Client: The target is a bacterial non-canonical purine NTP pyrophosphatase.

Target sequence: MKITYVTGNKFKVYTAEKYLNPLGFTIDSIKLDIPEIQADSIEDISVYSANIASKELNKAVLVNDSGLIIPALGDFPGPYSKYVEKTIKEDGILQLMQNQKNRDAYFLEVLVYKELDKEPKVFKSLTKGSISKNKKGTDGWSYDFIFIPEGSDKTLAEYTEDERYKFFDDEAYIKLADYIKKNQ

Starting minibinder sequence: MPEEKAKKLKKIIDQAMRDFFKEHGEGRTLEELKKEPEYQFIMDLYKMFGLKVTDEEIEQLFEEVQ

Consultant: Every structure and change in binding discussed here is a computational prediction, not an experimental observation.

Client: What does the binder substitution I42L do? I42 sits in helix 3, against the target's T87.

Consultant: It is predicted to weaken binding, so the starting design remains the incumbent, the best so far. The mutant has no reliable placement on the target. Leucine matches isoleucine in size but branches farther from the backbone, which suggests that shape matters beside T87.

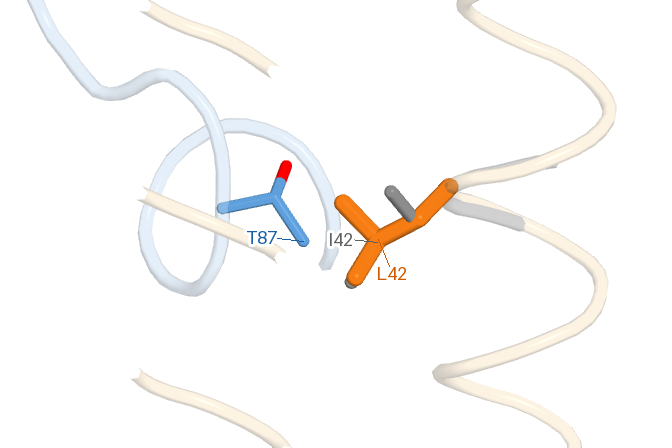
I42L overlaid on the incumbent's pose near target T87, with the old side chain gray, the new one orange and target residues blue. Each close-up shows one of several predicted models, with close polar atoms joined by dashes; the text goes by what most predictions agree on, which may be fewer bonds.

Client: Next door, F41 lies against the target's Y80, Y83, V84 and T87. How does F41M fare?

Consultant: This mutant is predicted to weaken binding too, and its position is uncertain. Methionine is hydrophobic, but a flexible chain probably cannot replace a flat, rigid ring beside the target's tyrosines.

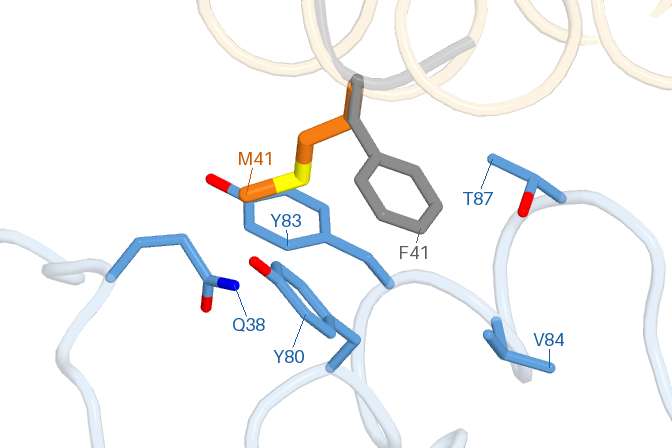
F41M overlaid on the incumbent's pose, with target Y80, Y83, V84 and T87.

Client: In helix 1, I12 touches the target's I88, G92 and Q95. What about I12H?

Consultant: Binding is predicted to weaken sharply, with no dependable bound arrangement. G92 has no side chain, which likely leaves a hollow in the target helix for isoleucine to fill. Histidine's polar ring may suit that spot in neither shape nor chemistry.

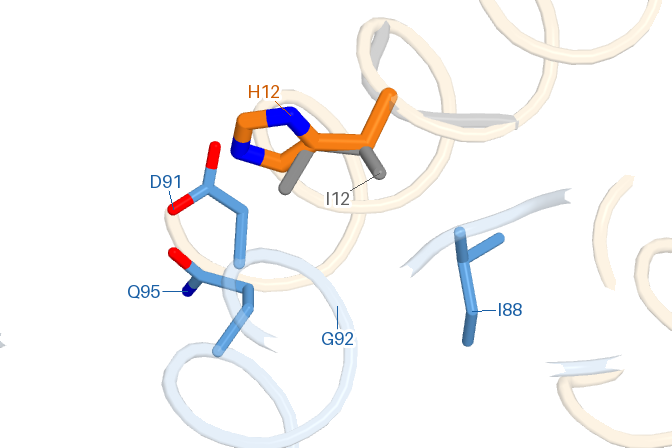
I12H overlaid on the incumbent's pose, with target I88, D91, G92 and Q95.

Client: One turn earlier, K8 rests on the target's Q95. What happens with K8N?

Consultant: The substitution is predicted to strengthen binding, and this mutant becomes the incumbent. N8 still touches Q95, while the binder's K5 gains a hydrogen bond to the backbone of target Q98. A short, neutral amide may sit more comfortably beside glutamine and let this end of the helix settle.

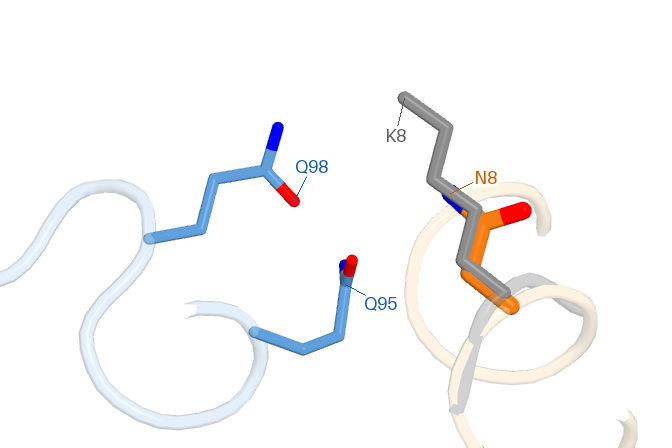
K8N, with target Q95 and Q98.

Client: With N8 in place, what does F49L do? F49, in helix 3, contacts the target's F76 and L96.

Consultant: It is predicted to weaken binding greatly. The new contacts cannot be trusted, but leucine is smaller and lacks a ring, so it plausibly fails to span the hydrophobic surface between those target residues.

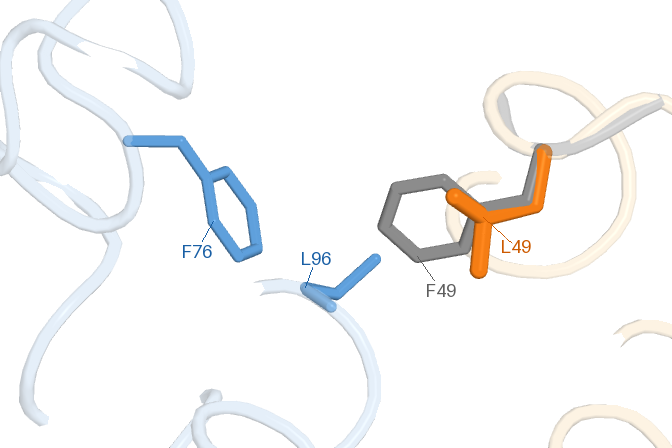
F49L overlaid on the incumbent's pose, with target F76 and L96.

Client: And F41I, replacing the ring that meets the target's Y80, Y83, V84 and T87?

Consultant: Predicted binding weakens severely, and no convincing complex emerges. Isoleucine carries its bulk near the backbone and probably cannot reach across the patch that phenylalanine covers.

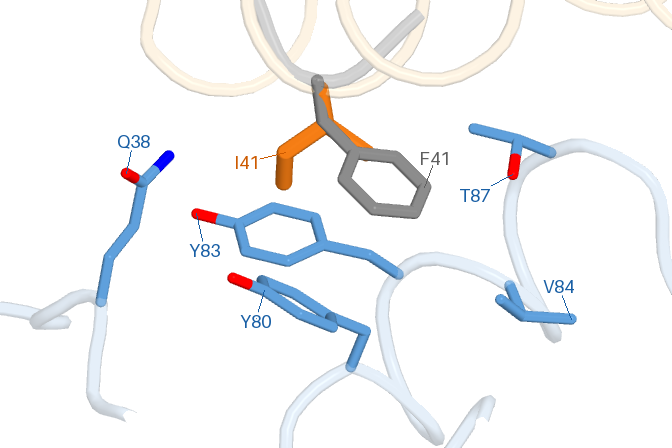
F41I overlaid on the incumbent's pose, with target Y80, Y83, V84 and T87.

Client: M48, in helix 3, leans on F76 in a target loop. How does M48R compare?

Consultant: It is predicted to strengthen binding substantially, so the incumbent now carries K8N and M48R. R48 lies against the same F76, so the contacts alone do not explain the gain. Arginine may preserve methionine's long reach while adding a charged tip that can face water or interact with an aromatic ring.

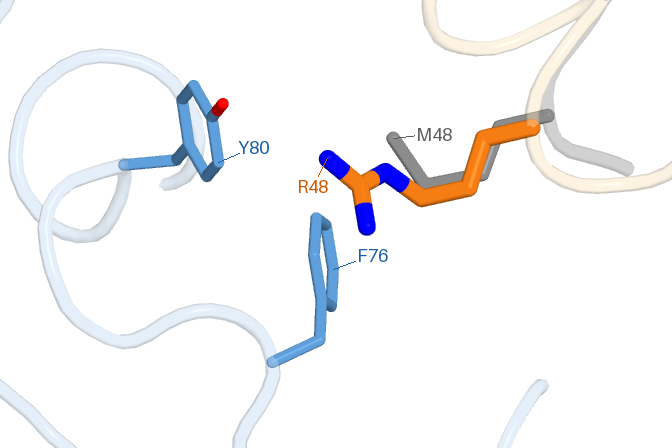
M48R, with target F76 and Y80.

Client: What about I42Y, at the isoleucine touching the target's T87?

Consultant: A large weakening of binding is predicted, and the mutant cannot be placed with confidence. Tyrosine may be too bulky here. Together with I42L, this points to a preference for isoleucine's particular compact shape.

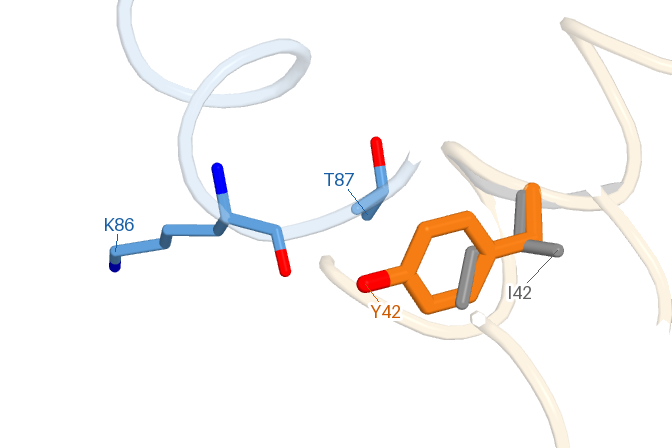
I42Y overlaid on the incumbent's pose, with target K86 and T87.

Client: The binder's N8 sits against the target's Q95. What does N8L do?

Consultant: Leucine is predicted to weaken binding markedly, leaving the bound geometry in doubt. It is close to asparagine in size, so the loss of polarity beside Q95 is a plausible cause. N8 stays.

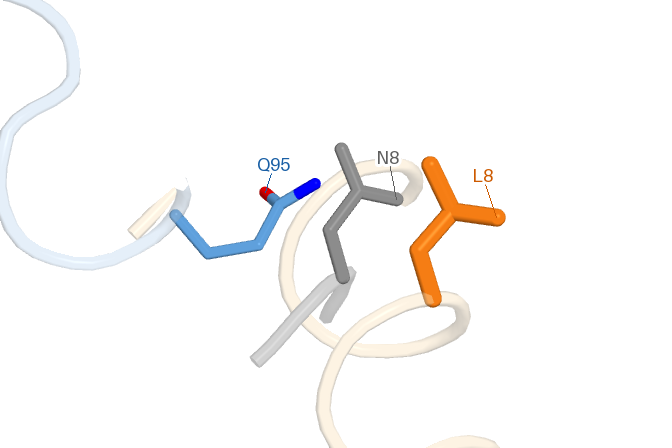
N8L, with target Q95.

Client: How about R48V, replacing the arginine on the target's F76?

Consultant: That is predicted to weaken binding greatly, with no trustworthy pose to inspect. Valine is probably too short to reach F76 as methionine and arginine do, and it is also less favorable in a helix.

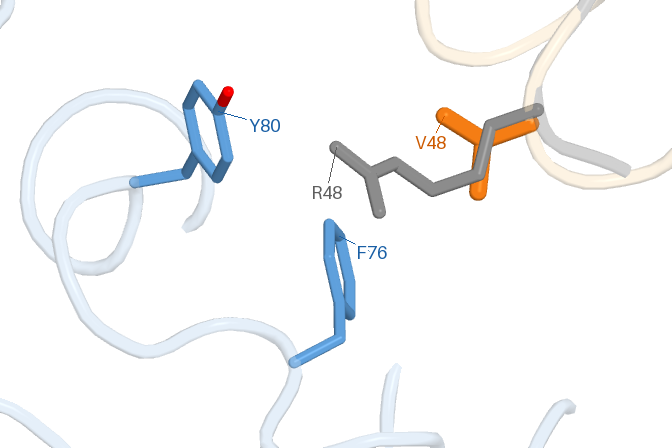
R48V overlaid on the incumbent's pose, with target F76 and Y80.

Client: F49 bridges the target's F76 and L96. What is the prediction for F49A?

Consultant: Binding is predicted to weaken steeply, and where the mutant sits is unclear. Alanine removes the whole ring and likely leaves a gap. Since leucine also falls short, this site seems to need a large hydrophobic face.

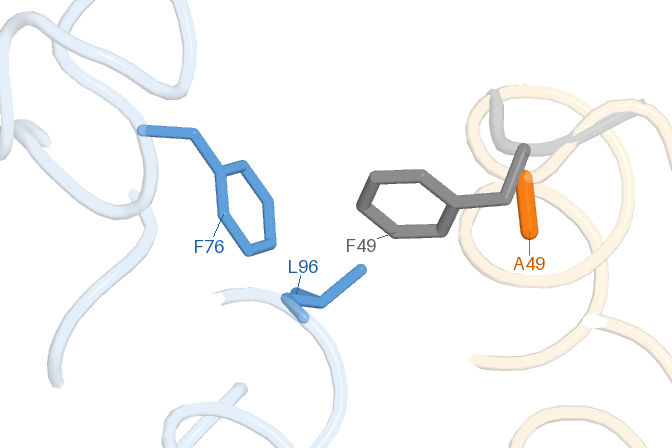
F49A overlaid on the incumbent's pose, with target F76 and L96.

Client: What does F41I do now that the binder has R48? F41 still contacts the target's Y80, Y83, V84 and T87.

Consultant: Again it is predicted to weaken binding severely, without a reliable pose. Whatever arginine adds at position 48, it apparently cannot make up for losing this ring.

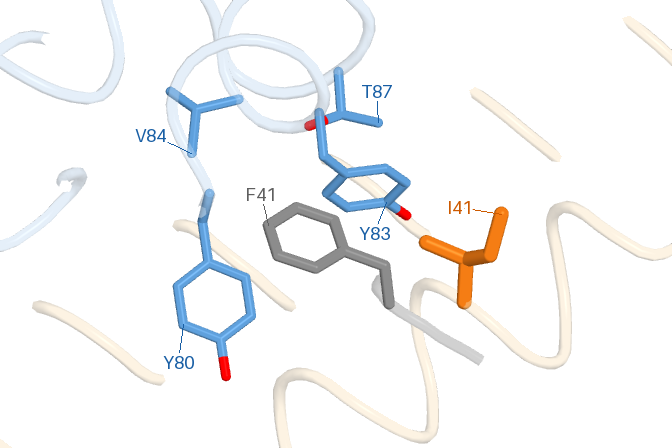
F41I in the binder carrying R48, with target Y80, Y83, V84 and T87.

Client: In helix 1, K5 touches the target's L96 and hydrogen bonds to the backbone of L96 and Q98. What about K5N?

Consultant: This substitution is predicted to strengthen binding, and it joins K8N and M48R in the incumbent. N5 loses those hydrogen bonds and only grazes the target's Q95, Q98 and N99, so the contacts do not account for the result. Perhaps pinning down a flexible, well-hydrated lysine costs more than its bonds return.

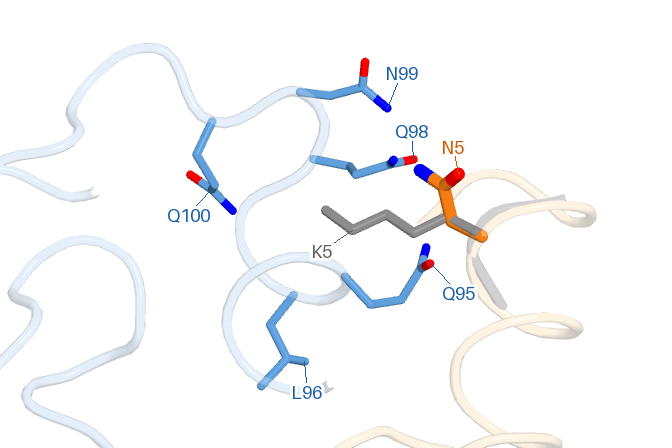
K5N, with target Q95, L96, Q98 and N99.

Client: How does F41W fare, where phenylalanine meets the target's Y80, Y83, V84 and T87?

Consultant: Tryptophan is predicted to weaken binding, so F41 is kept. W41 retains all those partners and adds a hydrogen bond to T87, which leaves the loss without an obvious cause. The larger ring may fit less comfortably, and an extra hydrogen bond need not mean a better interface.

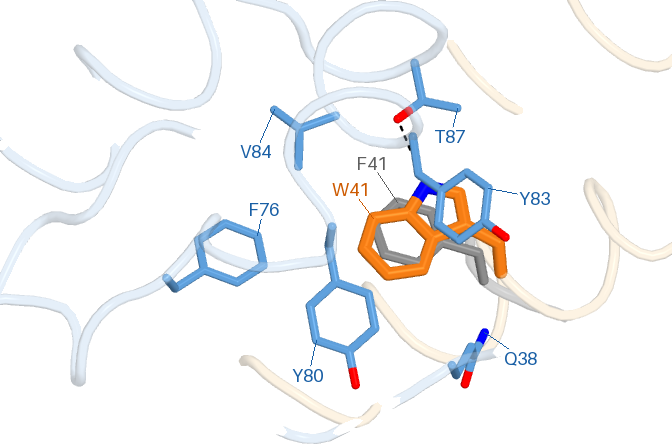
F41W, with target F76, Y80, Y83, V84 and T87.

Client: E38, in helix 3, touches the target's T87. What happens with E38L?

Consultant: Predicted binding is essentially unchanged, and the incumbent keeps E38. L38 contacts the target's Y83 and K86 as well as T87. The added packing may be offset by losing a negative charge near K86, or the position may simply contribute little.

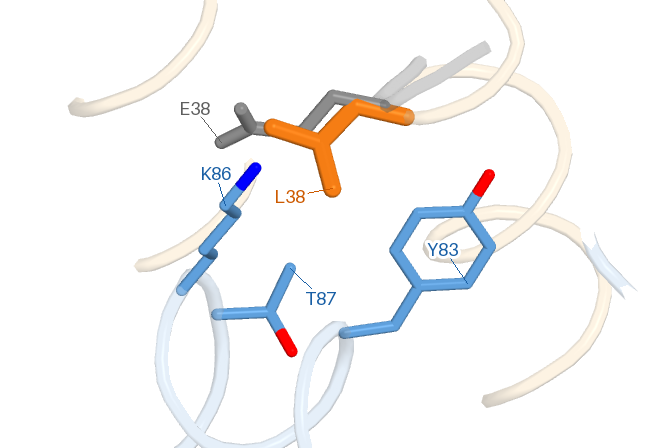
E38L, with target Y83, K86 and T87.

Client: And R48P, at the arginine resting against the target's F76?

Consultant: It is predicted to weaken binding drastically. The binder adopts a different pose, in which P48 leaves F76, touches the target's Y83 and T87, and makes a backbone hydrogen bond to Y83. Proline lacks both arginine's reach and the backbone NH a helix relies on, so it probably disturbs helix 3.

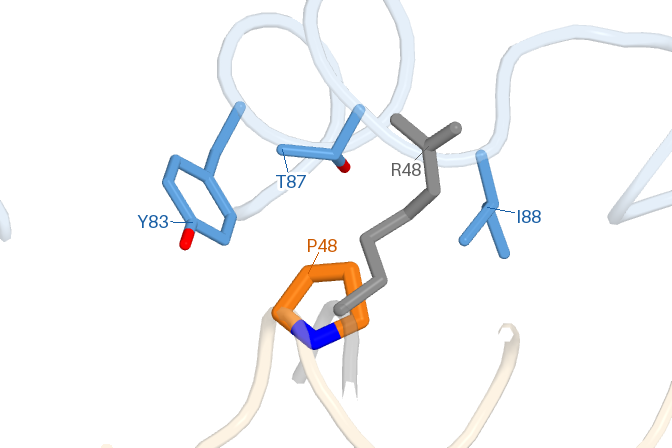
R48P, with the incumbent overlaid on the mutant's pose beside target Y83, T87 and I88.

Client: Which design is best overall?

Consultant: The one carrying K5N, K8N and M48R, a combination predicted to strengthen binding greatly over the start, with a confidently modelled interface.

Its sequence is: MPEENAKNLKKIIDQAMRDFFKEHGEGRTLEELKKEPEYQFIMDLYKRFGLKVTDEEIEQLFEEVQ

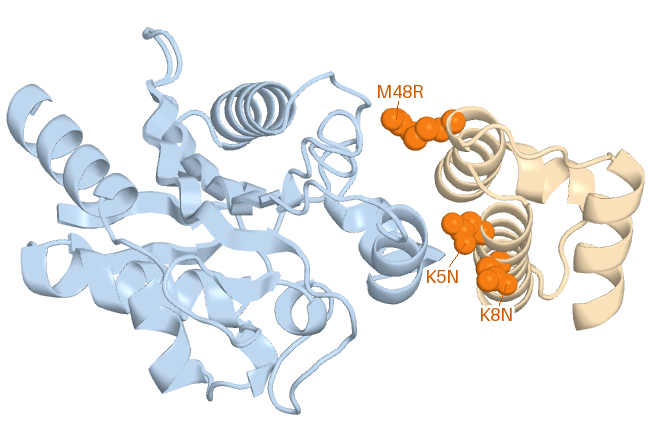
The whole final complex, with the target pale blue, the binder pale orange and the side chains from K5N, K8N and M48R as orange spheres.

Client: So what does this target want from a binder?

Consultant: The predictions favor a hydrophobic core presented by helices 1 and 3. Binder F41 covers the target's Y80, Y83, V84 and T87, and is preferred to methionine, isoleucine and tryptophan. Binder F49 spans the target's F76 and L96, where leucine and alanine do much worse. Isoleucine suits position 12, over the target's I88, G92 and Q95, and position 42, against T87. The binder's L9, A16 and L45 also make contact, but no mutant tests them.

Around that core, the predictions favor polar side chains: a long, charged arginine at position 48 beside the target's F76, and short, neutral asparagines at positions 5 and 8 near its Q95. Position 38 accepts glutamate or leucine.

They argue against resizing F41, shrinking F49, or placing histidine at 12, leucine or tyrosine at 42, leucine at 8, or valine or proline at 48. On this surface, predicted binding appears to depend more on each side chain's shape and polarity than on adding contacts.